Researcher: The target is a salt-induced outer membrane protein from Ferrimonas: MNRPLLYLPALLFSAPSLALVPPNYSDPPTDLDAEVELGMQYNSGNTNSANFNTRGKLVYDTENARQEAVARAYFAADDEKTTAEQYQLQYQSDYKLEGTQYLYGRGDMLWDRFGSYLKQFTYSFGYGYTPLDAKRTKVTLEVGAGYRYNEANLSNSDDMSDPTNDEGIVRLASKLEHRLQEYTTFNADASVETGNRNTIANLNLAYRNQFWADLALKVGFDIKYTDKVPVGTENHDVVSTVNLIYSFR

The starting design is a 66-residue minibinder: EEERARLILEAYKENQEAEQAAMKKASEAAEENGASPRERRRALRRVQFFGHIILLIPLIIINNLV

Predicted structure:
């Protein structure tokens, strides 16, 4: 399955007629699908501020298995002072069973310089299936168990105790993908990971608009709730973005 | 199709300009009220959030009517 996927982006940039052609939603040419997204915003005035985010996704989907890797980075600064810095790596391997059923293994590693937790590493395995797989709509559900490691951000506390902890967790997740029109897609992903010490819930909403061959504009909203957080930190974290997505075929 | 792409890019550009103006206004108001740096950042995030919601309106219109 060694395909020269990188040549396709170069050809598309050199062919102006491709920039004017509507996107093609036909089957991908290979089992491998890759995309990169970028977004930035800045404000100038009495105080200058900027933020930048990027995300890369690779999916290798074959008859027997599906591999998904995601890497994300988010930066923000205010008058040349960093105010947000996050990195996240996610990997999930699905082993396909009969019908739409599968077993999965998942790792999720988050580094957050300014958050309630500086590190959150979660590993889980479980079962998933697709109760709705229609022409325009796909809904997938997952249930599993795993393990979470945290390093709390105690920078606002006099507490000298060990900031690290771990716990067993149960994970529930759902994913909705709905094709609204030929060139537009809505995604909603939700998860809850709960254990004896803490509960973490995530909701990710995306409205994706493909407007050129391999280019799309995405409006995204990421909502995270953490039940128990260190003193002086917030339970909710809401991020909204408008990103440009490039898809490698 | 070319018309749709042009309208989407124009809506994005107009939204970015409006958001930048709204963020500048909110930053000046927060400074006038003596807001802490944390309070000012929170106010700016709220402006960005609602600006992104407002962008959905023209995108939905373009995708359903054009």
């Amino acid at each position: 399955m060694n395909r020269p996927l990188l040549y396709l982006p170069a050809l598309l940039f050199s062919a102006p007629s491709l920039a004017l052609v509507p996107p093609n939603y036909s089957d991908p040419p290979t089992d491998l699908d890759a995309e990169v997204e970028l977004g930035m915003q800045y404000n100038s005035g009495n105080t200058n501020s900027a933020n930048f985010n990027t995300r890369g996704k690779l999916v290798y989907d074959t008859e027997n298995a599906r591999q998904e890797a995601v890497a994300r980075a988010y930066f923000a600064a205010d008058d040349e002072k960093t105010t947000a810095e996050q990195y996240q790596l996610q990997y999930q391997s699905d082993y396909k069973l009969e019908g739409t059923q599968y077993l999965y293994g998942r790792g999720d590693m988050l580094w957050d310089r300014f958050g309630s937790y500086l590190k959150q590493f979660t590993y889980s395995f479980g079962y998933g299936y697709t109760p709705l797989d229609a022409k325009r709509t796909k809904v997938t559900l997952e249930v599993g168990a795993g393990y979470r490691y945290n390093e709390a951000n105690l920078s606002n506390s006099d507490d000298m105790s060990d900031p690290t902890n771990d716990e067993g967790i149960v994970r529930l997740a759902s994913k909705l993908e709905h094709r609204l029109q030929e060139y537009t897609t809505f995604n909603a992903d939700a998860s809850v990971e709960t254990g004896n010490r803490n509960t973490i819930a995530n909701l990710n909403l995306a409205y994706r608009n493909q407007f050129w061959a391999d280019l799309a504009l995405k409006v995204g909203f990421d909502i995270k709730y953490t039940d128990k957080v260190p003193v002086g930190t917030e339970n909710h974290d809401v991020v909204s973005t408008v990103n440009l997505i490039y898809s490698f075929r | 199709e070319e018309e749709r792409a042009r309208l989407i890019l124009e809506a994005y550009k107009e939204n970015q300009e409006a958001e930048q103006a709204a963020m500048k206004k909110a930053s000046e108001a927060a400074e006038e009220n003596g807001a802490s740096p944390r309070e000012r950042r929170r106010a700016l995030r709220r402006v960005q959030f609602f600006g992104h919601i407002i962008l959905l309106i023209p995108l939905i219109i373009i995708n359903n009517l054009v």

Where does it sit?

Modeller: Its two helices lie mainly against the target's strands, covering a nonpolar patch around Phe211, Leu217, Val219, Phe221 and Val242 and reaching polar residues such as Gln41, Asp78 and Glu234. Every structure and outcome here is a computed prediction, untested by experiment.

Researcher: Each candidate is compared with the parent sequence, the best design so far. Binder Arg45, in helix 2, has no steady target contact. True or false: R45Q strengthens binding.

Modeller: False; predicted binding is essentially unchanged. Gln45 finds no lasting partner either, and the parent stays.

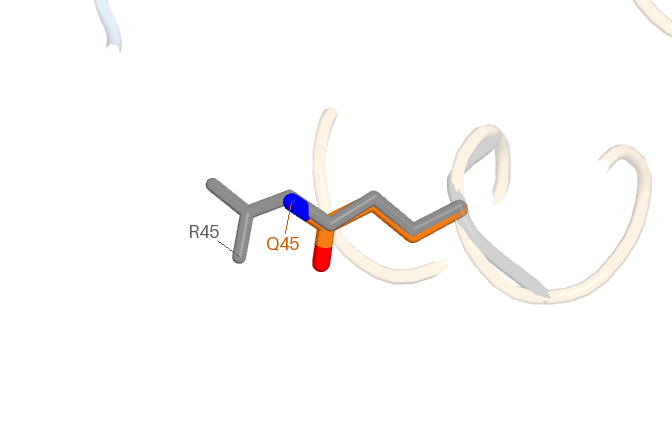
R45Q, with no target residue near enough to draw; close-ups show old side chains in gray, new ones in orange and target residues in blue. These views use one predicted model apiece and draw its polar contacts as dashes; some don't hold up in repeat predictions, and the text doesn't count them.

Researcher: In helix 1, Arg4 rests on target Tyr183, Leu9 on Phe211 and Trp212, and Met23 on Asn43. With R4K, L9E and M23N, would binding suffer?

Modeller: Yes, predicted binding suffers badly, and the candidate cannot be placed reliably. A carboxylate against aromatic rings is a plausible cause, but any of the replacements could contribute.

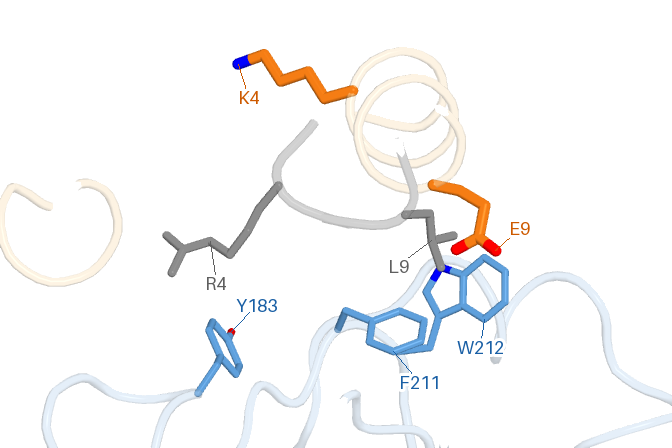
L9E and R4K overlaid on the parent's pose, with target Tyr183, Phe211 and Trp212.

Researcher: Glu1, at the binder's tip, has no steady contact, and Gln20 in helix 1 grazes target Tyr42, Asn43 and Ser44. What is expected of E1S with Q20S?

Modeller: Binding is likely much impaired, with no trustworthy pose. Such sparse original contacts don't explain the loss.

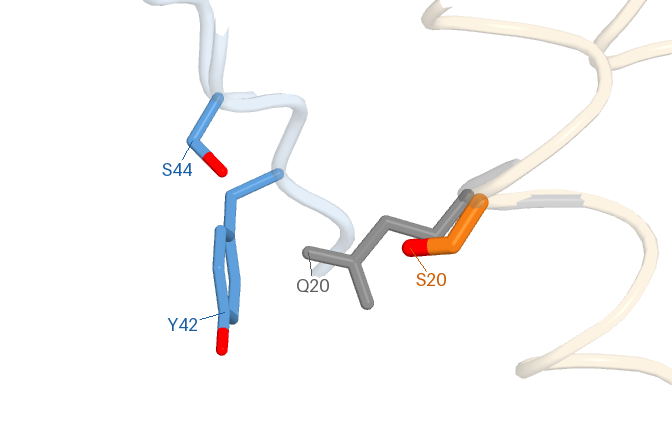
Q20S overlaid on the parent's pose, with target Tyr42 and Ser44.

Researcher: Arg4 lies on target Tyr183, Glu19 hydrogen-bonds to Gln41, and Leu55 in helix 2 sits against Val219 and Val242. True or false: R4A, E19L and L55F together strengthen binding.

Modeller: False; predicted binding gets far weaker, and the placement is uncertain. Phenylalanine may crowd the valines, or alanine may leave Tyr183 uncovered, but the effects can't be separated.

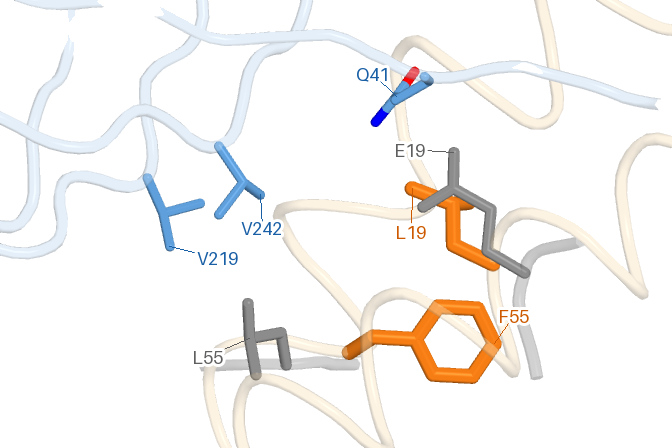
L55F and E19L overlaid on the parent's pose, with target Gln41, Val219 and Val242.

Researcher: Glu19 still bonds to target Gln41, and Gln20 brushes Tyr42 through Ser44. If E19V and Q20S were made, would binding suffer?

Modeller: No, predicted binding improves greatly, and this becomes the parent sequence. Val19 packs against Gln41, Ser20 hydrogen-bonds to Tyr42's backbone, and binder Ser27 gains a bond to target Thr47. Smaller side chains may let helix 1 settle against the strand. Yet Q20S fared poorly alongside E1S, so context seems to matter, and the credit belongs to the pair.

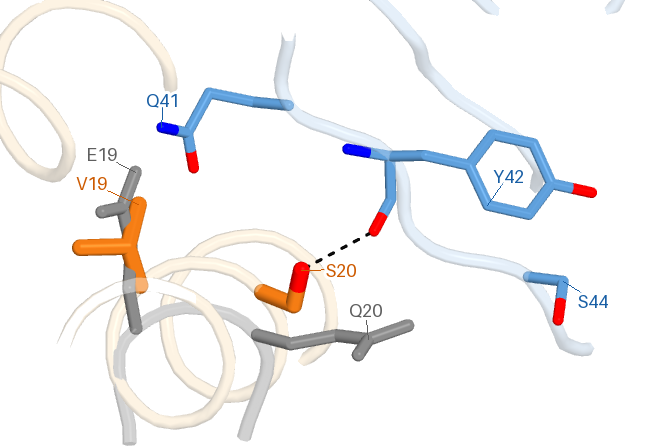
Q20S and E19V, with target Gln41, Tyr42 and Ser44.

Researcher: Arg41 in the binder's helix 2 touches target Thr83 and hydrogen-bonds to its backbone. What is the expected outcome of R41L?

Modeller: Binding is likely improved, and R41L is carried forward. Leu41 gives up the hydrogen bond but packs on both Thr83 and Ala84. Their methyl groups probably suit a compact nonpolar neighbour better than a long, charged one.

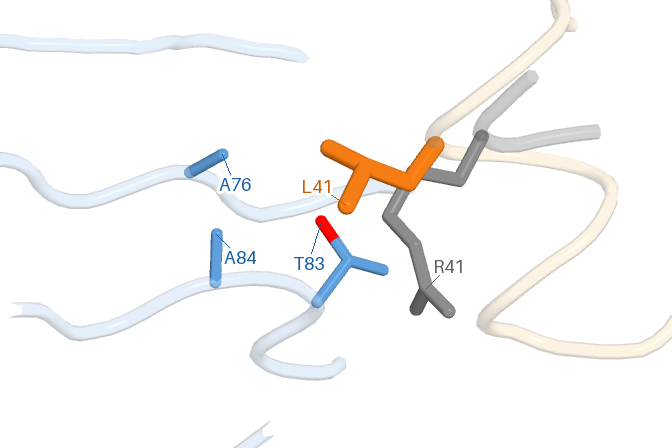
R41L, with target Ala76, Thr83 and Ala84.

Researcher: Glu1 and helix 1's Glu14 have no steady partners, while Arg40 in helix 2 forms a salt bridge with target Asp78. True or false: E1L, E14D and R40K strengthen binding.

Modeller: True, predicted binding improves, and all three enter the parent sequence. Lys40 keeps the bridge and also packs against Asp78, while Leu1 and Asp14 stay off the target. Lysine may fit better, though no candidate isolates it.

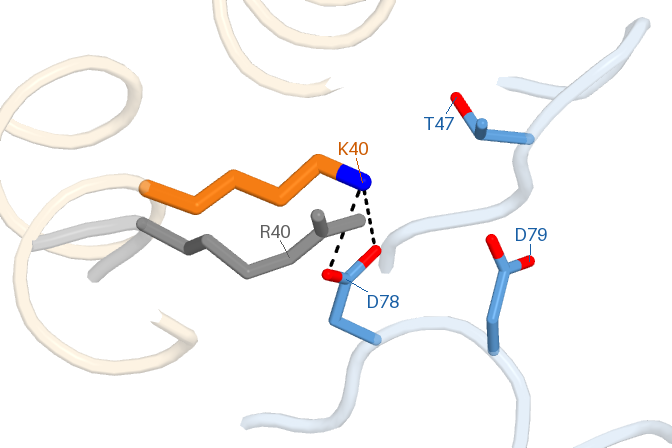
R40K, with target Thr47, Asp78 and Asp79.

Researcher: Glu31 in helix 1 sits near the like charge of target Asp79. In helix 2, Leu44 skims Ser49, and Leu55 contacts Val219 and Val242. Would E31H, L44N and L55I hurt binding?

Modeller: No, it is predicted to hold steady, so the parent stays. His31 rests on Thr47, Asn44 hydrogen-bonds to Asp78, and Ile55 keeps both valines. Binder Lys40 loses its salt bridge, however, so gains and losses may cancel.

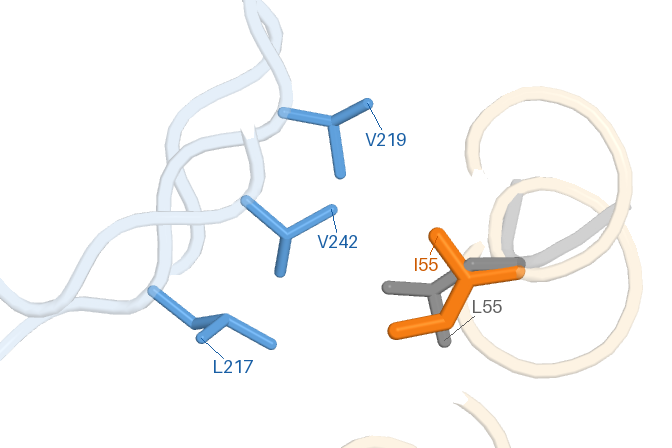
L55I, with target Leu217, Val219 and Val242.

Researcher: Leu9 lies against target Phe211, and Arg42 in helix 2 pairs with Glu234. How should L9M with R42K compare?

Modeller: Binding is likely comparable, and neither is kept. Met9 still covers Phe211, and Lys42 retains the salt bridge, presumably because each preserves the chemistry its partner needs.

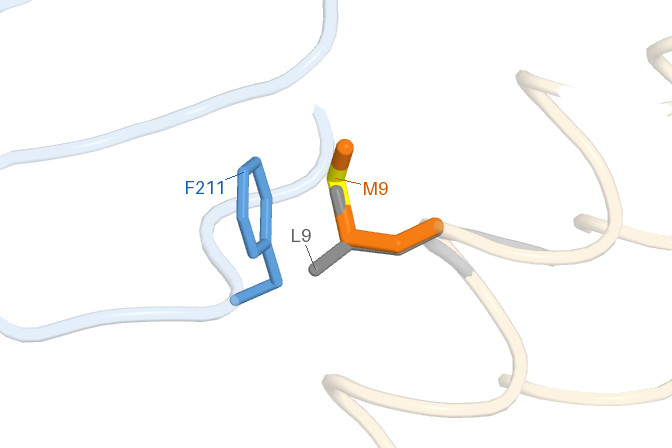
L9M, with target Phe211.

Researcher: Lys24 in helix 1 packs on target Asn43. In this parent, Arg45 lies on Tyr74 and Val239 and forms a salt bridge with Asp237. True or false: K24R with R45Q strengthens binding.

Modeller: False; computed binding is about the same, and the parent stands. Arg24 only grazes Asn43 through Gly45, and Gln45 hydrogen-bonds to Tyr74. New bonds from binder Arg38 and Gln48 to the backbones of target Thr83 and Ser240 may offset the lost bridge.

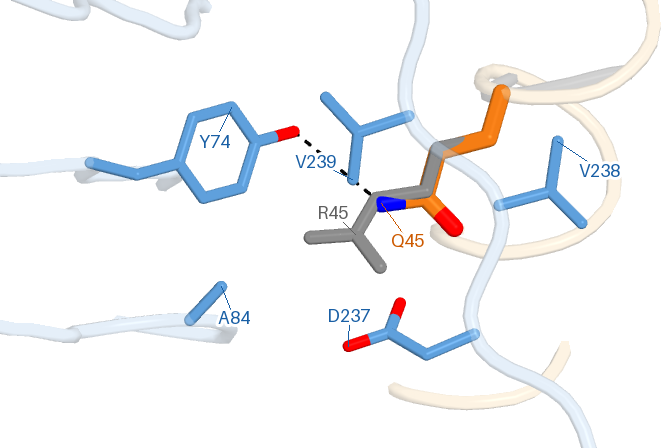
R45Q, with target Tyr74, Asp237 and Val239.

Researcher: Val19 rests on target Gln41, and Met23 spans Gln41, Tyr42 and Asn43. Would binding suffer with V19M and M23E?

Modeller: Yes, predicted binding suffers. Both new side chains make only glancing contact, and binder Gln16 and Ser20 lose their bonds to the backbones of target Met40 and Tyr42. A longer residue at 19, a charge at 23, or both may unseat this stretch of helix.

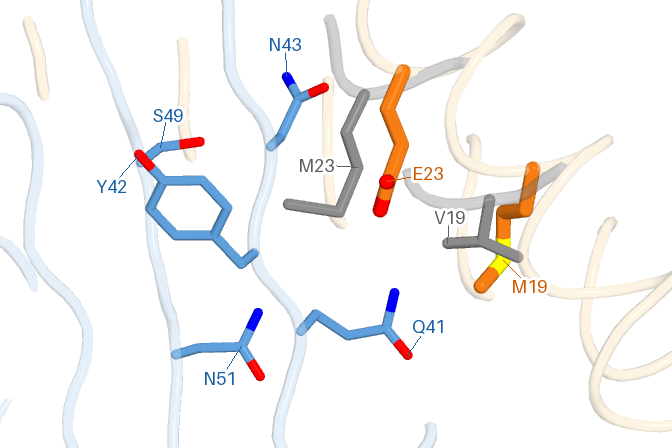
M23E and V19M, with target Gln41, Tyr42 and Asn43.

Researcher: In helix 1, Tyr12 packs against target Leu217 and Val242, and Glu17 has no steady contact. What is the forecast for Y12F with E17A?

Modeller: Binding is likely on a par with the parent, which stays. Phe12 keeps the same partners and Ala17 has none, suggesting that the ring at 12 matters more than its hydroxyl.

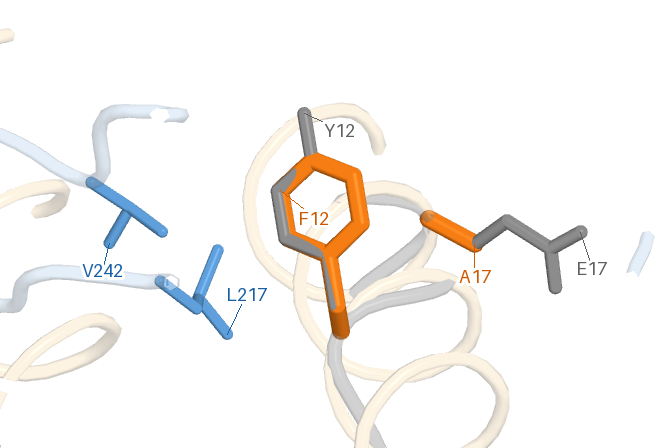
Y12F and E17A, with target Leu217 and Val242.

Researcher: Leu9 covers target Phe211, and Glu28 in helix 1 just reaches Asn46. True or false: L9E with E28D strengthens binding.

Modeller: False; predicted binding is far weaker. The binder shifts, and neither new residue holds a contact. Both candidates carrying L9E fare badly while methionine is tolerated, which suggests that Phe211 needs a nonpolar partner, although L9E never appears alone.

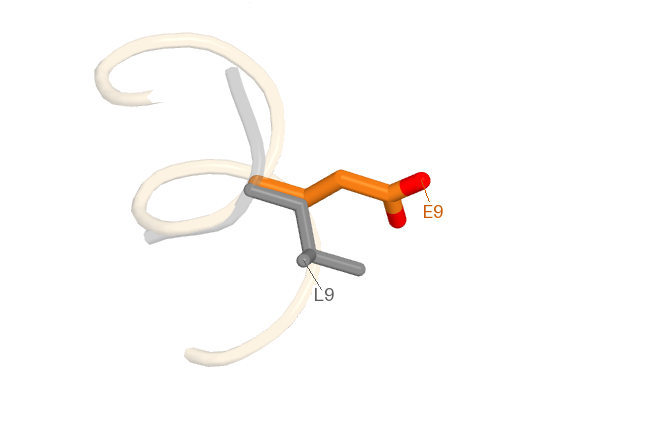
L9E, with the parent binder overlaid on the new pose and no target residue near enough to draw.

Researcher: Ser20 bonds to the backbone of target Tyr42, and Arg45 contacts Tyr74, Val239 and Asp237. If S20F and R45F were made, would binding suffer?

Modeller: Yes, severely in the prediction, which yields no dependable pose. Phenylalanine can supply neither the side-chain hydrogen bond nor the salt bridge, and its bulk may obstruct either spot.

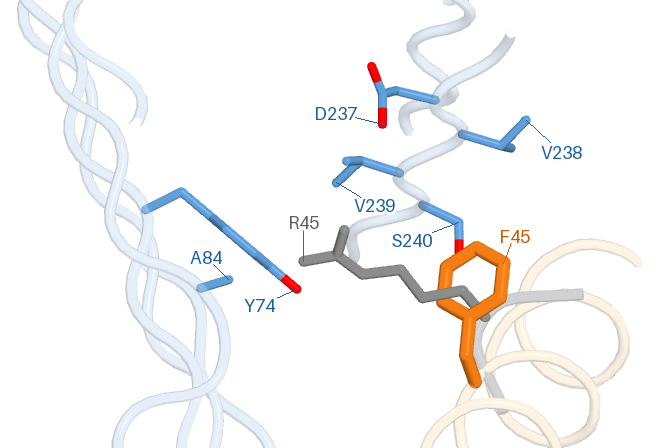
R45F overlaid on the parent's pose, with target Tyr74, Asp237 and Val239.

Researcher: With Arg45 still on target Tyr74, Val239 and Asp237, what is expected of R45Q alone?

Modeller: Binding is likely comparable, and the parent is retained. Gln45 again bonds to Tyr74, and binder Arg38 and Gln48 again gain bonds to the target backbone. The Asp237 bridge therefore appears dispensable.

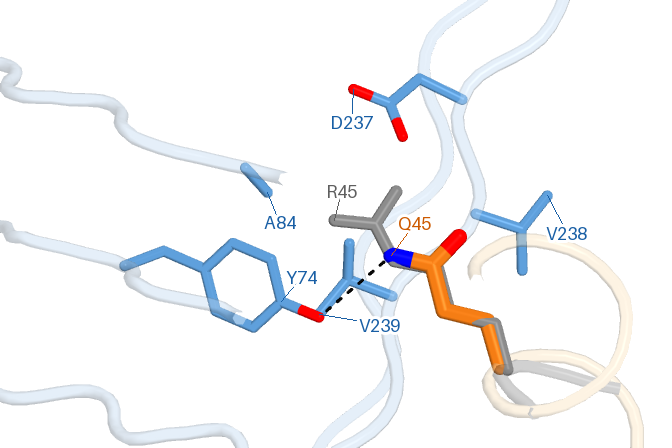
R45Q, with target Tyr74, Asp237 and Val239.

Researcher: Which design is best overall?

Modeller: The one carrying E1L, E14D, E19V, Q20S, R40K and R41L: LEERARLILEAYKDNQEAVSAAMKKASEAAEENGASPREKLRALRRVQFFGHIILLIPLIIINNLV

It is predicted to bind far better than the starting design, with a confidently modelled interface.

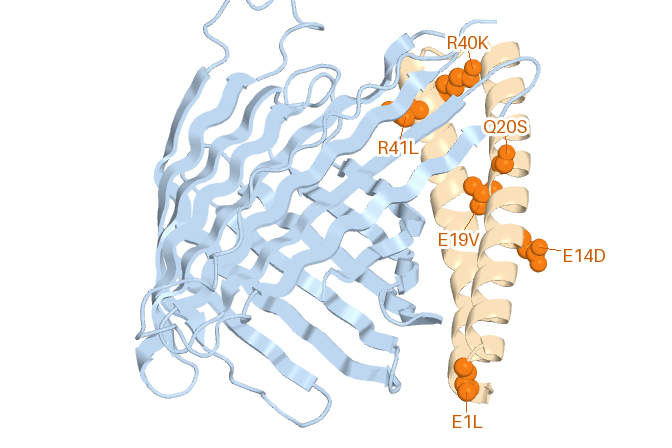
The whole final complex, with the target pale blue, the binder pale orange and side chains that differ from the start as orange spheres.

Researcher: What does this target want from a binder?

Modeller: The predictions favor nonpolar cover for its hydrophobic patch: leucine or methionine at binder position 9 against Phe211, an aromatic ring at 12, and leucine or isoleucine at 55. Binder Phe49, His52, Leu56 and Leu59 extend that surface, and Asn63 and Asn64 add hydrogen bonds, though none of these is varied.

Along the target's Gln41 to Asn43, they favor compact Val19 and Ser20 together, with Met23 alongside. Leucine at 41, facing Thr83 and Ala84, is the one gain traced to a single replacement. The favored design has lysine at 40 facing Asp78 and a positive charge at 42 facing Glu234, while 45 accepts arginine or glutamine.

They argue most against a negative charge at 9. With less certainty, since these replacements come in groups, they also discourage long side chains at 19, glutamate or asparagine at 23, and phenylalanine at 20, 45 or 55.